# Side-chain variation in a minibinder for a sigma-70 factor

The target is an RNA polymerase sigma-70 factor from Bacteroidales.

Target sequence: MEDKADFDFLFKEYYPQLYYYAFHLINNMEASKDIVSDAFEFIWANYAKIDKATAKSYLYVYVRNKSIDFLRHQNTHEQYVQIYSELTKSYVETEYQEQDERMIHISKAMEKLTPHTRHILEECYIQRKKYQEVAEELNISVSAVRKHIVKALQVIREECAKKS

Starting binder sequence: MKEFIRALEDGLPEARKMIEVLKHTDENEPFNAFFDLFMENMLLLIEVSQVKDPEARAKVESLAKQFMEAGNEFQALDEKADARRKARQ

Predicted complex (target, then binder):
């Protein structure tokens, strides 16, 4: 009963947040419900092995990974949605208090990118264009588009690692 | 946070293994697969960028450096494969 009560508390506390997190990533109600339900089923099956202090983080990682898997199976276009979701942060993540700091770091990183690299990232991210589509519009190779995105992520990661 | 760092630790050998495959092919599919793996791990690295524990922070920074090195190697291989494909046209 107490293990069931602990699970019921975890479910009530985090299900809505996890659902809206998944939905923000994949924009699909049924898939979001399935992903979050699967996350909690995994927690229940492994309850004795999972530290309660880290259960929240585990649920978010599980949901994120499954949401990314869902986008991959839809089409390559949705890879830009993954980048968009991580670069701008959804308001669902405001409970971590890290959203404002991360947005500041990302904004600073965007300012450090060359105009060409920033344009490519914005076309993929804001306009949700496929890598091939952006490559064709700019008359460059898909490998060149990937190169700019890799560099942009490296700059963003380096900026976000700086200590406040 | 431990789960994120473990996922990164597990992903690094896979990334290195994929790099070795890329050295011997011009096919797009392996390059797309590596790019997807790289994206996932870079997003995880951004997520854990503010970890406070000094030991965990040192580990995260070491993983970040190694993933960035793999990304640089990927870029060089991707460009060479693209040039070889164009030369065959």
């Amino acid at each position: 009963m107490e293990d069931k009560a602990d699970f019921d508390f975890l479910f009530k506390e985090y299900y809505p947040q996890l659902y809206y997190y998944a939905f923000h990533l994949i924009n699909n109600m049924e898939a979001s419900k399935d992903i979050v339900s699967d996350a909690f089923e995994f927690i229940w099956a492994n309850y004795a092995k999972i530290d309660k202090a880290t259960a929240k983080s585990y649920l978010y990682v599980y949901v994120r990974n499954k949401s990314i898997d869902f986008l991959r199976h839809q089409n390559t276009h949705e890879q830009y949605v993954q980048i968009y979701s991580e670069l701008t942060k959804s308001y669902v993540e405001t409970e971590y208090q890290e959203q404002d700091e991360r947005m500041i770091h990302i904004s600073k990183a965007m300012e450090k990118l060359t105009p060409h690299t920033r344009h490519i990232l914005e076309e993929c991210y804001i306009q949700r264009k496929k890598y091939q589509e952006v490559a064709e519009e700019l008359n460059i190779s898909v490998s060149a588009v990937r190169k700019h995105i890799v560099k942009a992520l490296q700059v963003i990661r380096e900026e976000c690692a700086k200590k406040s | 946070m431990k789960e994120f760092i473990r996922a990164l630790e597990d992903g690094l050998p896979e990334a290195r293994k994929m790099i070795e495959v890329l050295k011997h092919t011009d096919e797009n599919e392996p390059f797309n697969a590596f790019f997807d793996l790289f994206m996932e791990n870079m997003l995880l690295l951004i997520e854990v960028s503010q970890v406070k524990d000094p030991e965990a922070r040192a580990k995260v920074e070491s993983l970040a450096k190694q993933f960035m090195e793999a990304g640089n190697e990927f870029q060089a291989l991707d460009e060479k494969a693209d040039a070889r494909r164009k030369a065959r046209q």

All structures and binding outcomes described here are predictions from modelled complexes, not measurements.

## 1. p.Phe4Met/p.Glu40Val

With p.Phe4Met/p.Glu40Val, predicted binding deteriorates relative to the starting design. Originally, Phe4 in binder helix 1 rests against target Val61, while Glu40 in helix 2 contacts target Ile68 and forms a salt bridge with Arg72. Valine cannot supply that charge, which may contribute, but the variant has no reliable modelled placement.

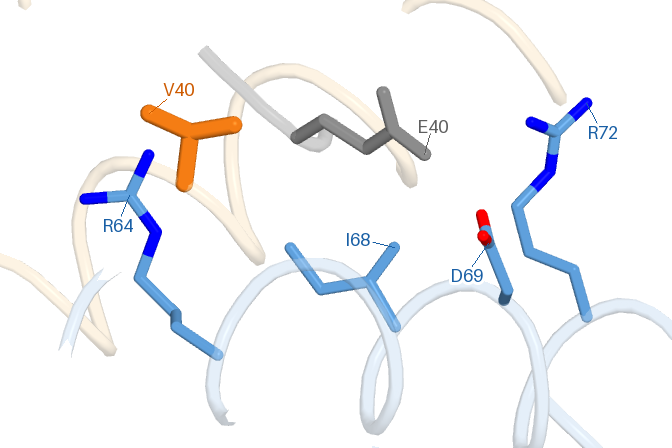
The p.Glu40Val swap beside target Arg64, Ile68, Asp69 and Arg72, with the old side chain gray, the new one orange and target residues blue. Only one of the repeated predictions is pictured each time, with dashes for its possible hydrogen bonds; the text counts only contacts that most of the models share.

## 2. p.Phe4Ala/p.Ala64Lys

Bearing p.Phe4Ala/p.Ala64Lys, the binder is predicted to bind less strongly. Alanine removes the ring that meets target Val61, and lysine puts a positive charge in helix 3 where Ala64 lies against target Arg157. Either could explain why the complex becomes uncertain.

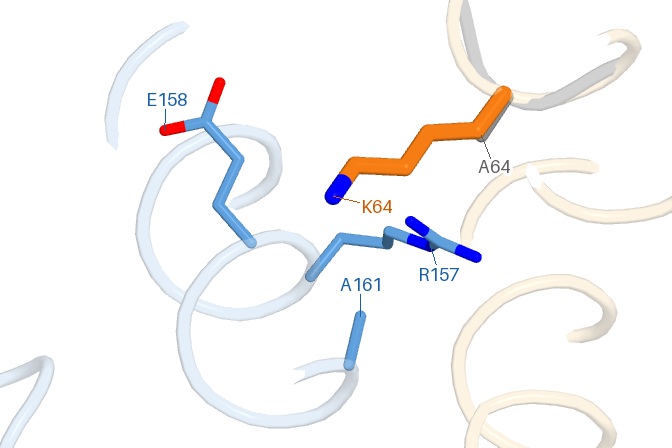
The p.Ala64Lys swap, overlaid on the earlier pose, with target Arg157, Glu158 and Ala161.

## 3. p.Glu3Asn/p.Asp36Glu

The p.Glu3Asn/p.Asp36Glu mutant looks like a step backward in the predictions. Binder Glu3 only grazes target Thr54 and Tyr58, and binder Asp36 has no stable partner. These sparse contacts do not explain why the variant cannot be placed with confidence.

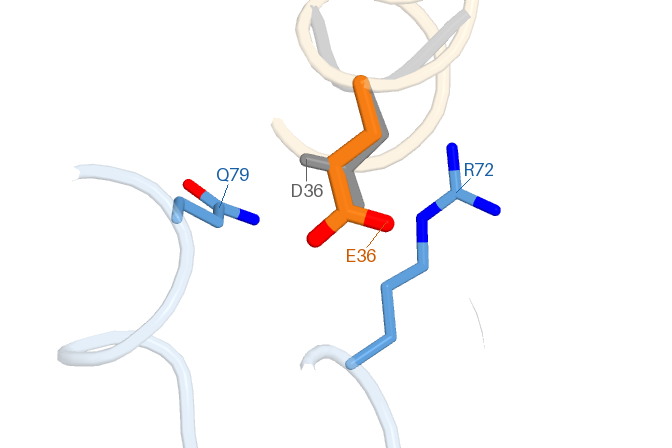
The p.Asp36Glu swap, overlaid on the earlier pose, with target Arg72 and Gln79.

## 4. p.Phe31Asp

With p.Phe31Asp, computed binding falls below that of the starting design. Phe31, in binder helix 2, brushes target Arg146. Although aspartate could in principle pair with arginine, no dependable complex emerges, suggesting that this position prefers a large nonpolar group.

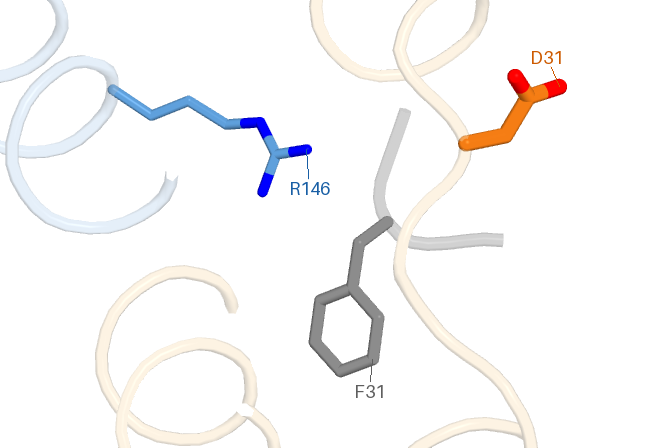
The p.Phe31Asp swap, overlaid on the earlier pose, with target Arg146.

## 5. p.Asn32Trp/p.Glu40Phe

Carrying p.Asn32Trp/p.Glu40Phe, the binder is expected to hold the target less tightly. Binder Asn32 hydrogen-bonds to target Arg146, and binder Glu40 pairs with target Arg72. Replacing both polar groups with bulky rings plausibly forfeits these interactions, although the new arrangement is unresolved.

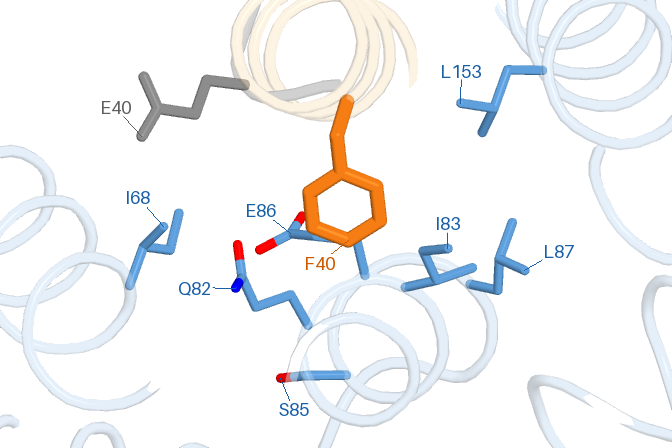
The p.Glu40Phe swap, overlaid on the earlier pose, with target residues including Ile68, Ile83, Glu86 and Leu87.

## 6. p.Phe4Val/p.Asp36Tyr

The p.Phe4Val/p.Asp36Tyr mutant is a predicted setback. Valine offers target Val61 less surface than phenylalanine does, while tyrosine adds bulk at a helix 2 position with no lasting contact. The variant has no trustworthy pose, and neither swap can be singled out.

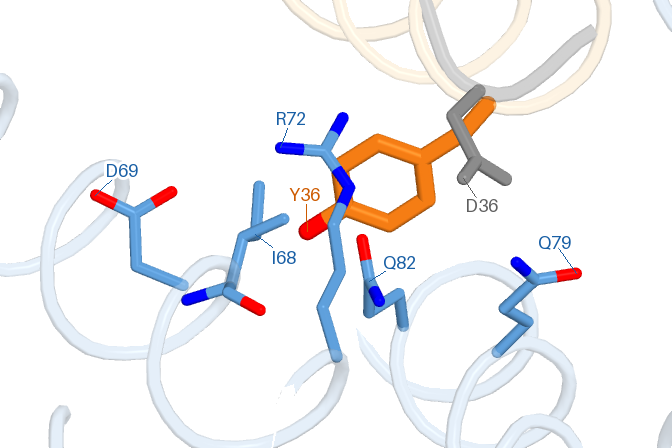
The p.Asp36Tyr swap, overlaid on the earlier pose, with target Ile68, Asp69, Arg72, Gln79 and Gln82.

## 7. p.Phe35Leu/p.Ser49Ala

With p.Phe35Leu/p.Ser49Ala, predicted binding improves greatly, and both swaps are carried forward. In binder helix 2, Leu35 keeps the phenylalanine's contacts with target Tyr131, Arg146 and Ile149 but not Val150. In the following loop, Ala49 stays against target Cys160 without serine's hydrogen bond to its backbone.

Nearby, binder Asn28 gains a hydrogen bond to target Arg146, binder Phe31 settles against that arginine, and binder Asn32 meets target Tyr131. Binder Gln75 loses its packing against target Lys147. The smaller leucine may let helix 2 seat more closely, although the trial does not separate the two swaps.

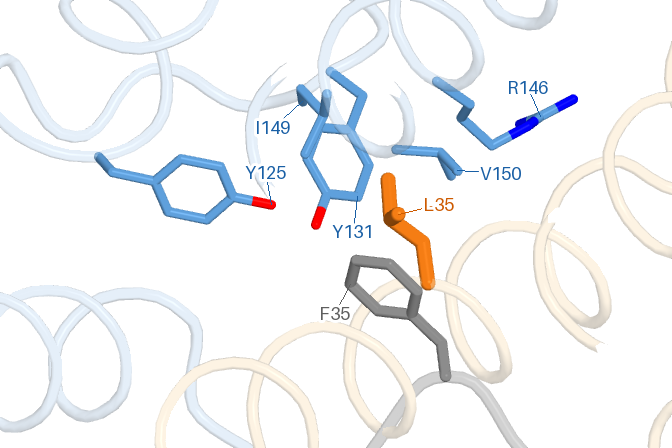
The p.Phe35Leu swap among target Tyr125, Tyr131, Arg146, Ile149 and Val150.

## 8. p.Leu35Glu

Bearing p.Leu35Glu, the binder is predicted to bind less strongly than the best design so far. Glutamate keeps leucine's three partners and adds a hydrogen bond to target Tyr131. However, the pose moves, and that tyrosine loses its packing with binder Asn32 and its hydrogen bond with binder Asp36. The cost of partly burying a charge probably also outweighs the new bond.

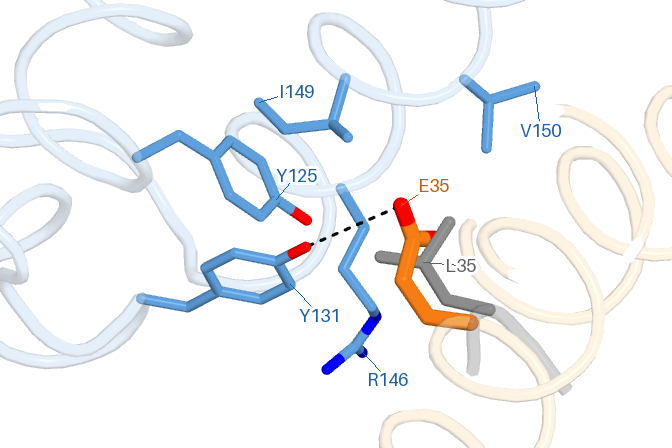
The p.Leu35Glu swap among target Tyr125, Tyr131, Arg146, Ile149 and Val150.

## 9. p.Phe31Asp

On this background, the p.Phe31Asp mutant looks like a large step backward in computed binding. Binder Phe31 now lies firmly against target Arg146, and aspartate again leaves the complex uncertain. The loss exceeds that in trial 4, consistent with the ring mattering more once it is fully engaged.

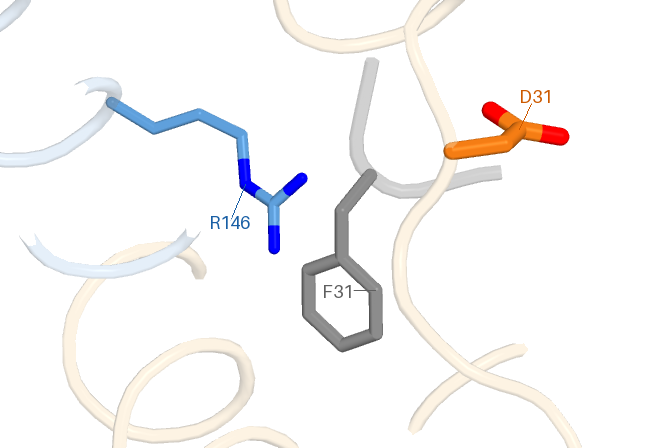
The p.Phe31Asp swap, superimposed on the earlier pose, beside target Arg146.

## 10. p.Asp78Glu

With p.Asp78Glu, predicted binding deteriorates sharply. Asp78, in binder helix 3, touches and hydrogen-bonds to target Ser143 while forming a salt bridge with target Arg146. Glutamate preserves the charge yet yields no reliable pose, so its extra methylene may disturb a closely spaced polar network.

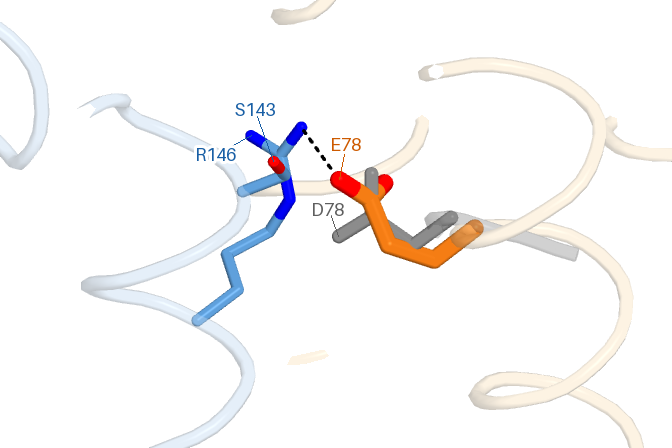
The p.Asp78Glu swap beside target Ser143 and Arg146.

## 11. p.Glu47Met

Carrying p.Glu47Met, the binder is predicted to bind more strongly, and the swap is retained. Glu47, late in binder helix 2, forms a salt bridge and a backbone hydrogen bond with target Arg102. In the shifted pose, methionine only skims target Ile83 and Arg102. These contacts do not explain the gain.

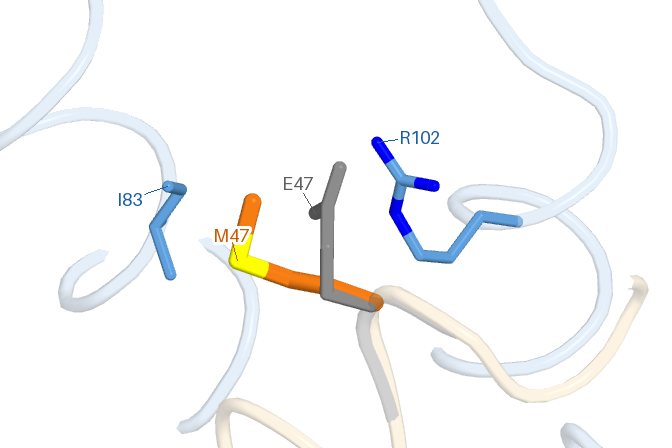
The p.Glu47Met swap near target Ile83 and Arg102, with the old binder overlaid on the new pose.

## 12. p.Glu14Phe/p.Val21Arg

The p.Glu14Phe/p.Val21Arg mutant is a major predicted setback. In binder helix 1, Glu14 grazes target Lys56 and Val21 rests on target Thr54. Neither replacement keeps a stable contact, and the binder moves, with its Asp36 gaining packing against target Tyr131. Such modest changes leave the size of the loss unexplained.

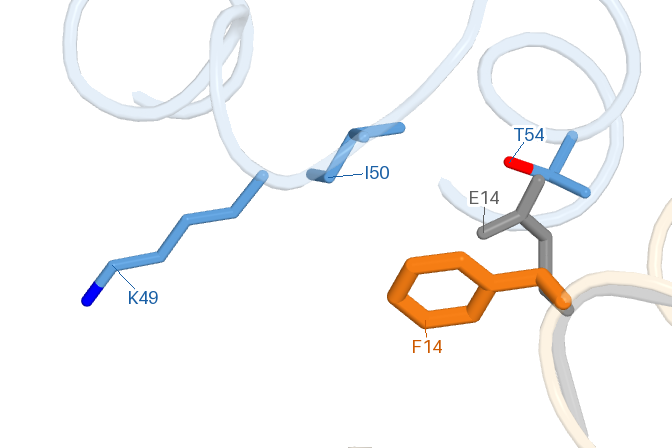
The p.Glu14Phe swap near target Lys49, Ile50 and Thr54, with the old binder overlaid on the new pose.

## 13. p.Val21Ser

With p.Val21Ser, predicted binding holds roughly steady, and the best design so far keeps valine. Serine gives up the contact with target Thr54 as the pose shifts. That contact therefore seems dispensable, and its loss alone is unlikely to account for trial 12.

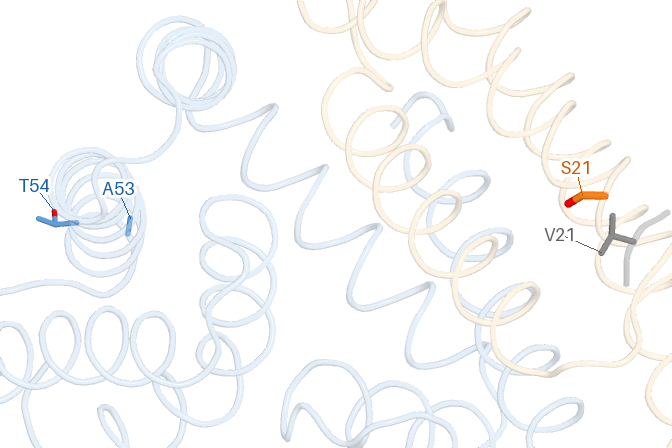
The p.Val21Ser swap beside target Ala53 and Thr54.

## 14. p.Glu61Asp/p.Gln75Leu

Bearing p.Glu61Asp/p.Gln75Leu, the binder is expected to bind more tightly, and both helix 3 swaps are kept. Binder Asp61 preserves the salt bridge with target Arg157. Binder Gln75 contacts target Val150 and hydrogen-bonds to the Lys147 backbone, whereas leucine nestles against target Lys147, Val150 and Lys151. Valine and the aliphatic stems of two lysines plausibly suit a nonpolar partner, though neither swap is tested alone.

As the pose adjusts, binder Arg85 gains a hydrogen bond to target Ser143. Binder Leu45 loses its packing against target Arg157, and binder Glu79 its salt bridge with target Lys147.

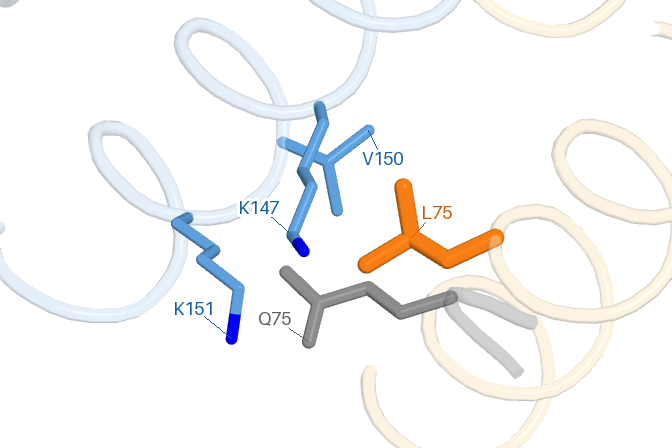
The p.Gln75Leu swap among target Lys147, Val150 and Lys151.

## 15. p.Phe4Val/p.Glu40Pro

The p.Phe4Val/p.Glu40Pro mutant looks far weaker in the predictions. Binder Phe4 now has no consistent target contact, while binder Glu40 lies against target Arg72 and Tyr80. Proline lacks the amide hydrogen needed within a helix and may distort helix 2, but the complex is unresolved and valine could also contribute.

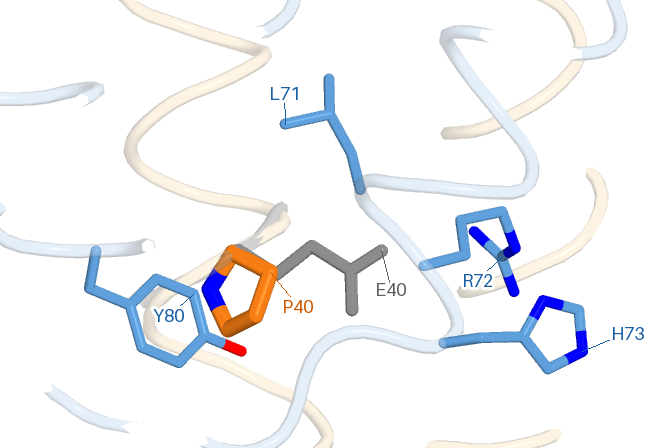
The p.Glu40Pro swap, overlaid on the earlier pose, with target Leu71, Arg72, His73 and Tyr80.

## 16. p.Phe4Leu/p.Leu44Tyr

With p.Phe4Leu/p.Leu44Tyr, computed binding declines steeply. Neither Phe4 in binder helix 1 nor Leu44 in helix 2 steadily touches the target, so direct contacts do not explain the loss of a dependable pose. The swaps may instead upset the binder's internal packing.

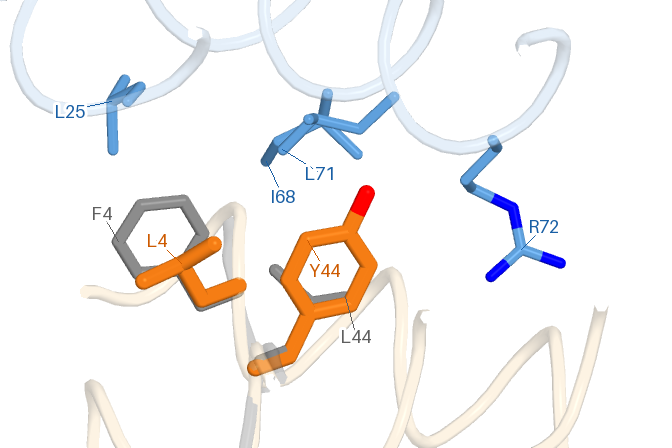
The p.Phe4Leu/p.Leu44Tyr swaps, overlaid on the earlier pose, with target Leu25, Ile68, Leu71 and Arg72.

## 17. p.Ala7Gln/p.Met47Tyr

Carrying p.Ala7Gln/p.Met47Tyr, the binder is predicted to bind much less strongly. In the best design so far, Ala7 in helix 1 and Met47 in helix 2 make backbone hydrogen bonds to target Arg72 and Arg102, respectively. Larger side chains might obstruct these close approaches, although the variant's placement is too uncertain to confirm this.

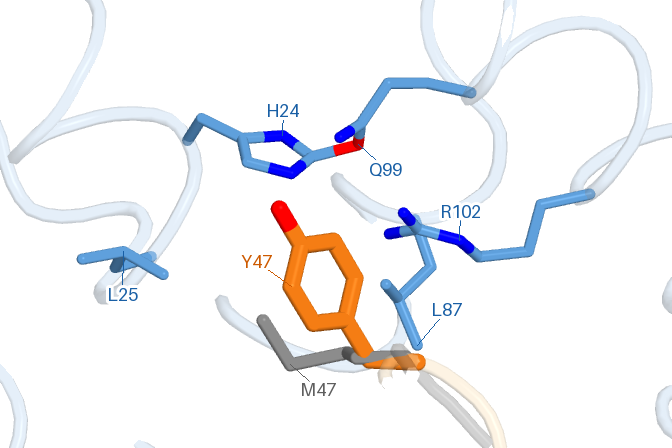
The p.Met47Tyr swap, overlaid on the earlier pose, with target His24, Leu25, Leu87, Gln99 and Arg102.

## What the predictions favor

The best design overall comes from trial 14 and carries p.Phe35Leu/p.Glu47Met/p.Ser49Ala/p.Glu61Asp/p.Gln75Leu. Its interface is modelled with confidence, and its predicted binding is far better than that of the starting design.

Final binder sequence: MKEFIRALEDGLPEARKMIEVLKHTDENEPFNAFLDLFMENMLLLIMVAQVKDPEARAKVDSLAKQFMEAGNEFLALDEKADARRKARQ

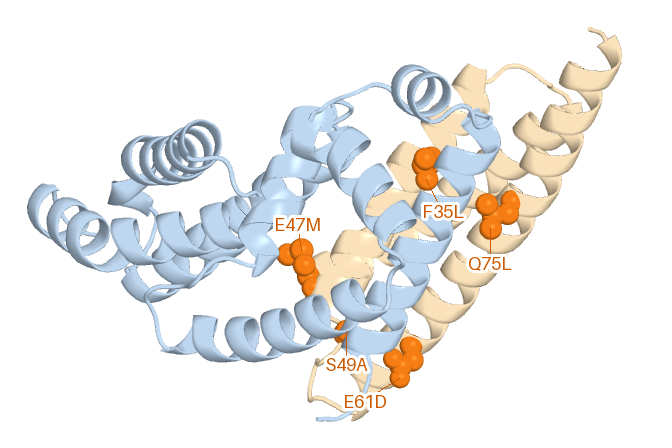
The final complex, with the target pale blue, the binder pale orange and side chains that differ from the start as orange spheres.

The predictions favor a nonpolar face on binder helices 2 and 3. Binder Phe31, Leu35 and Phe74 surround target Arg146. Binder Phe38, Met39, Met42, Ile46, Ala49, Met68 and Leu75 extend this face along the target helix from Lys147 to Ala161. Methionine is also preferred to glutamate at binder position 47, for reasons that remain unclear.

Well-fitted polar groups border this face. Binder Asn28, Asn32 and Asp78 engage target Arg146, with the short aspartate strongly preferred to glutamate at position 78. Either acid at binder position 61 can pair with target Arg157.

The clearest swaps to avoid are aspartate at binder position 31 and glutamate at 35 or 78. Every variant altering binder Phe4 or Glu40 also fares worse, although always with a second swap present. Overall, the predictions favor preserving the close fit around target Arg146, and an extra charge or hydrogen bond is no guarantee of stronger modelled binding.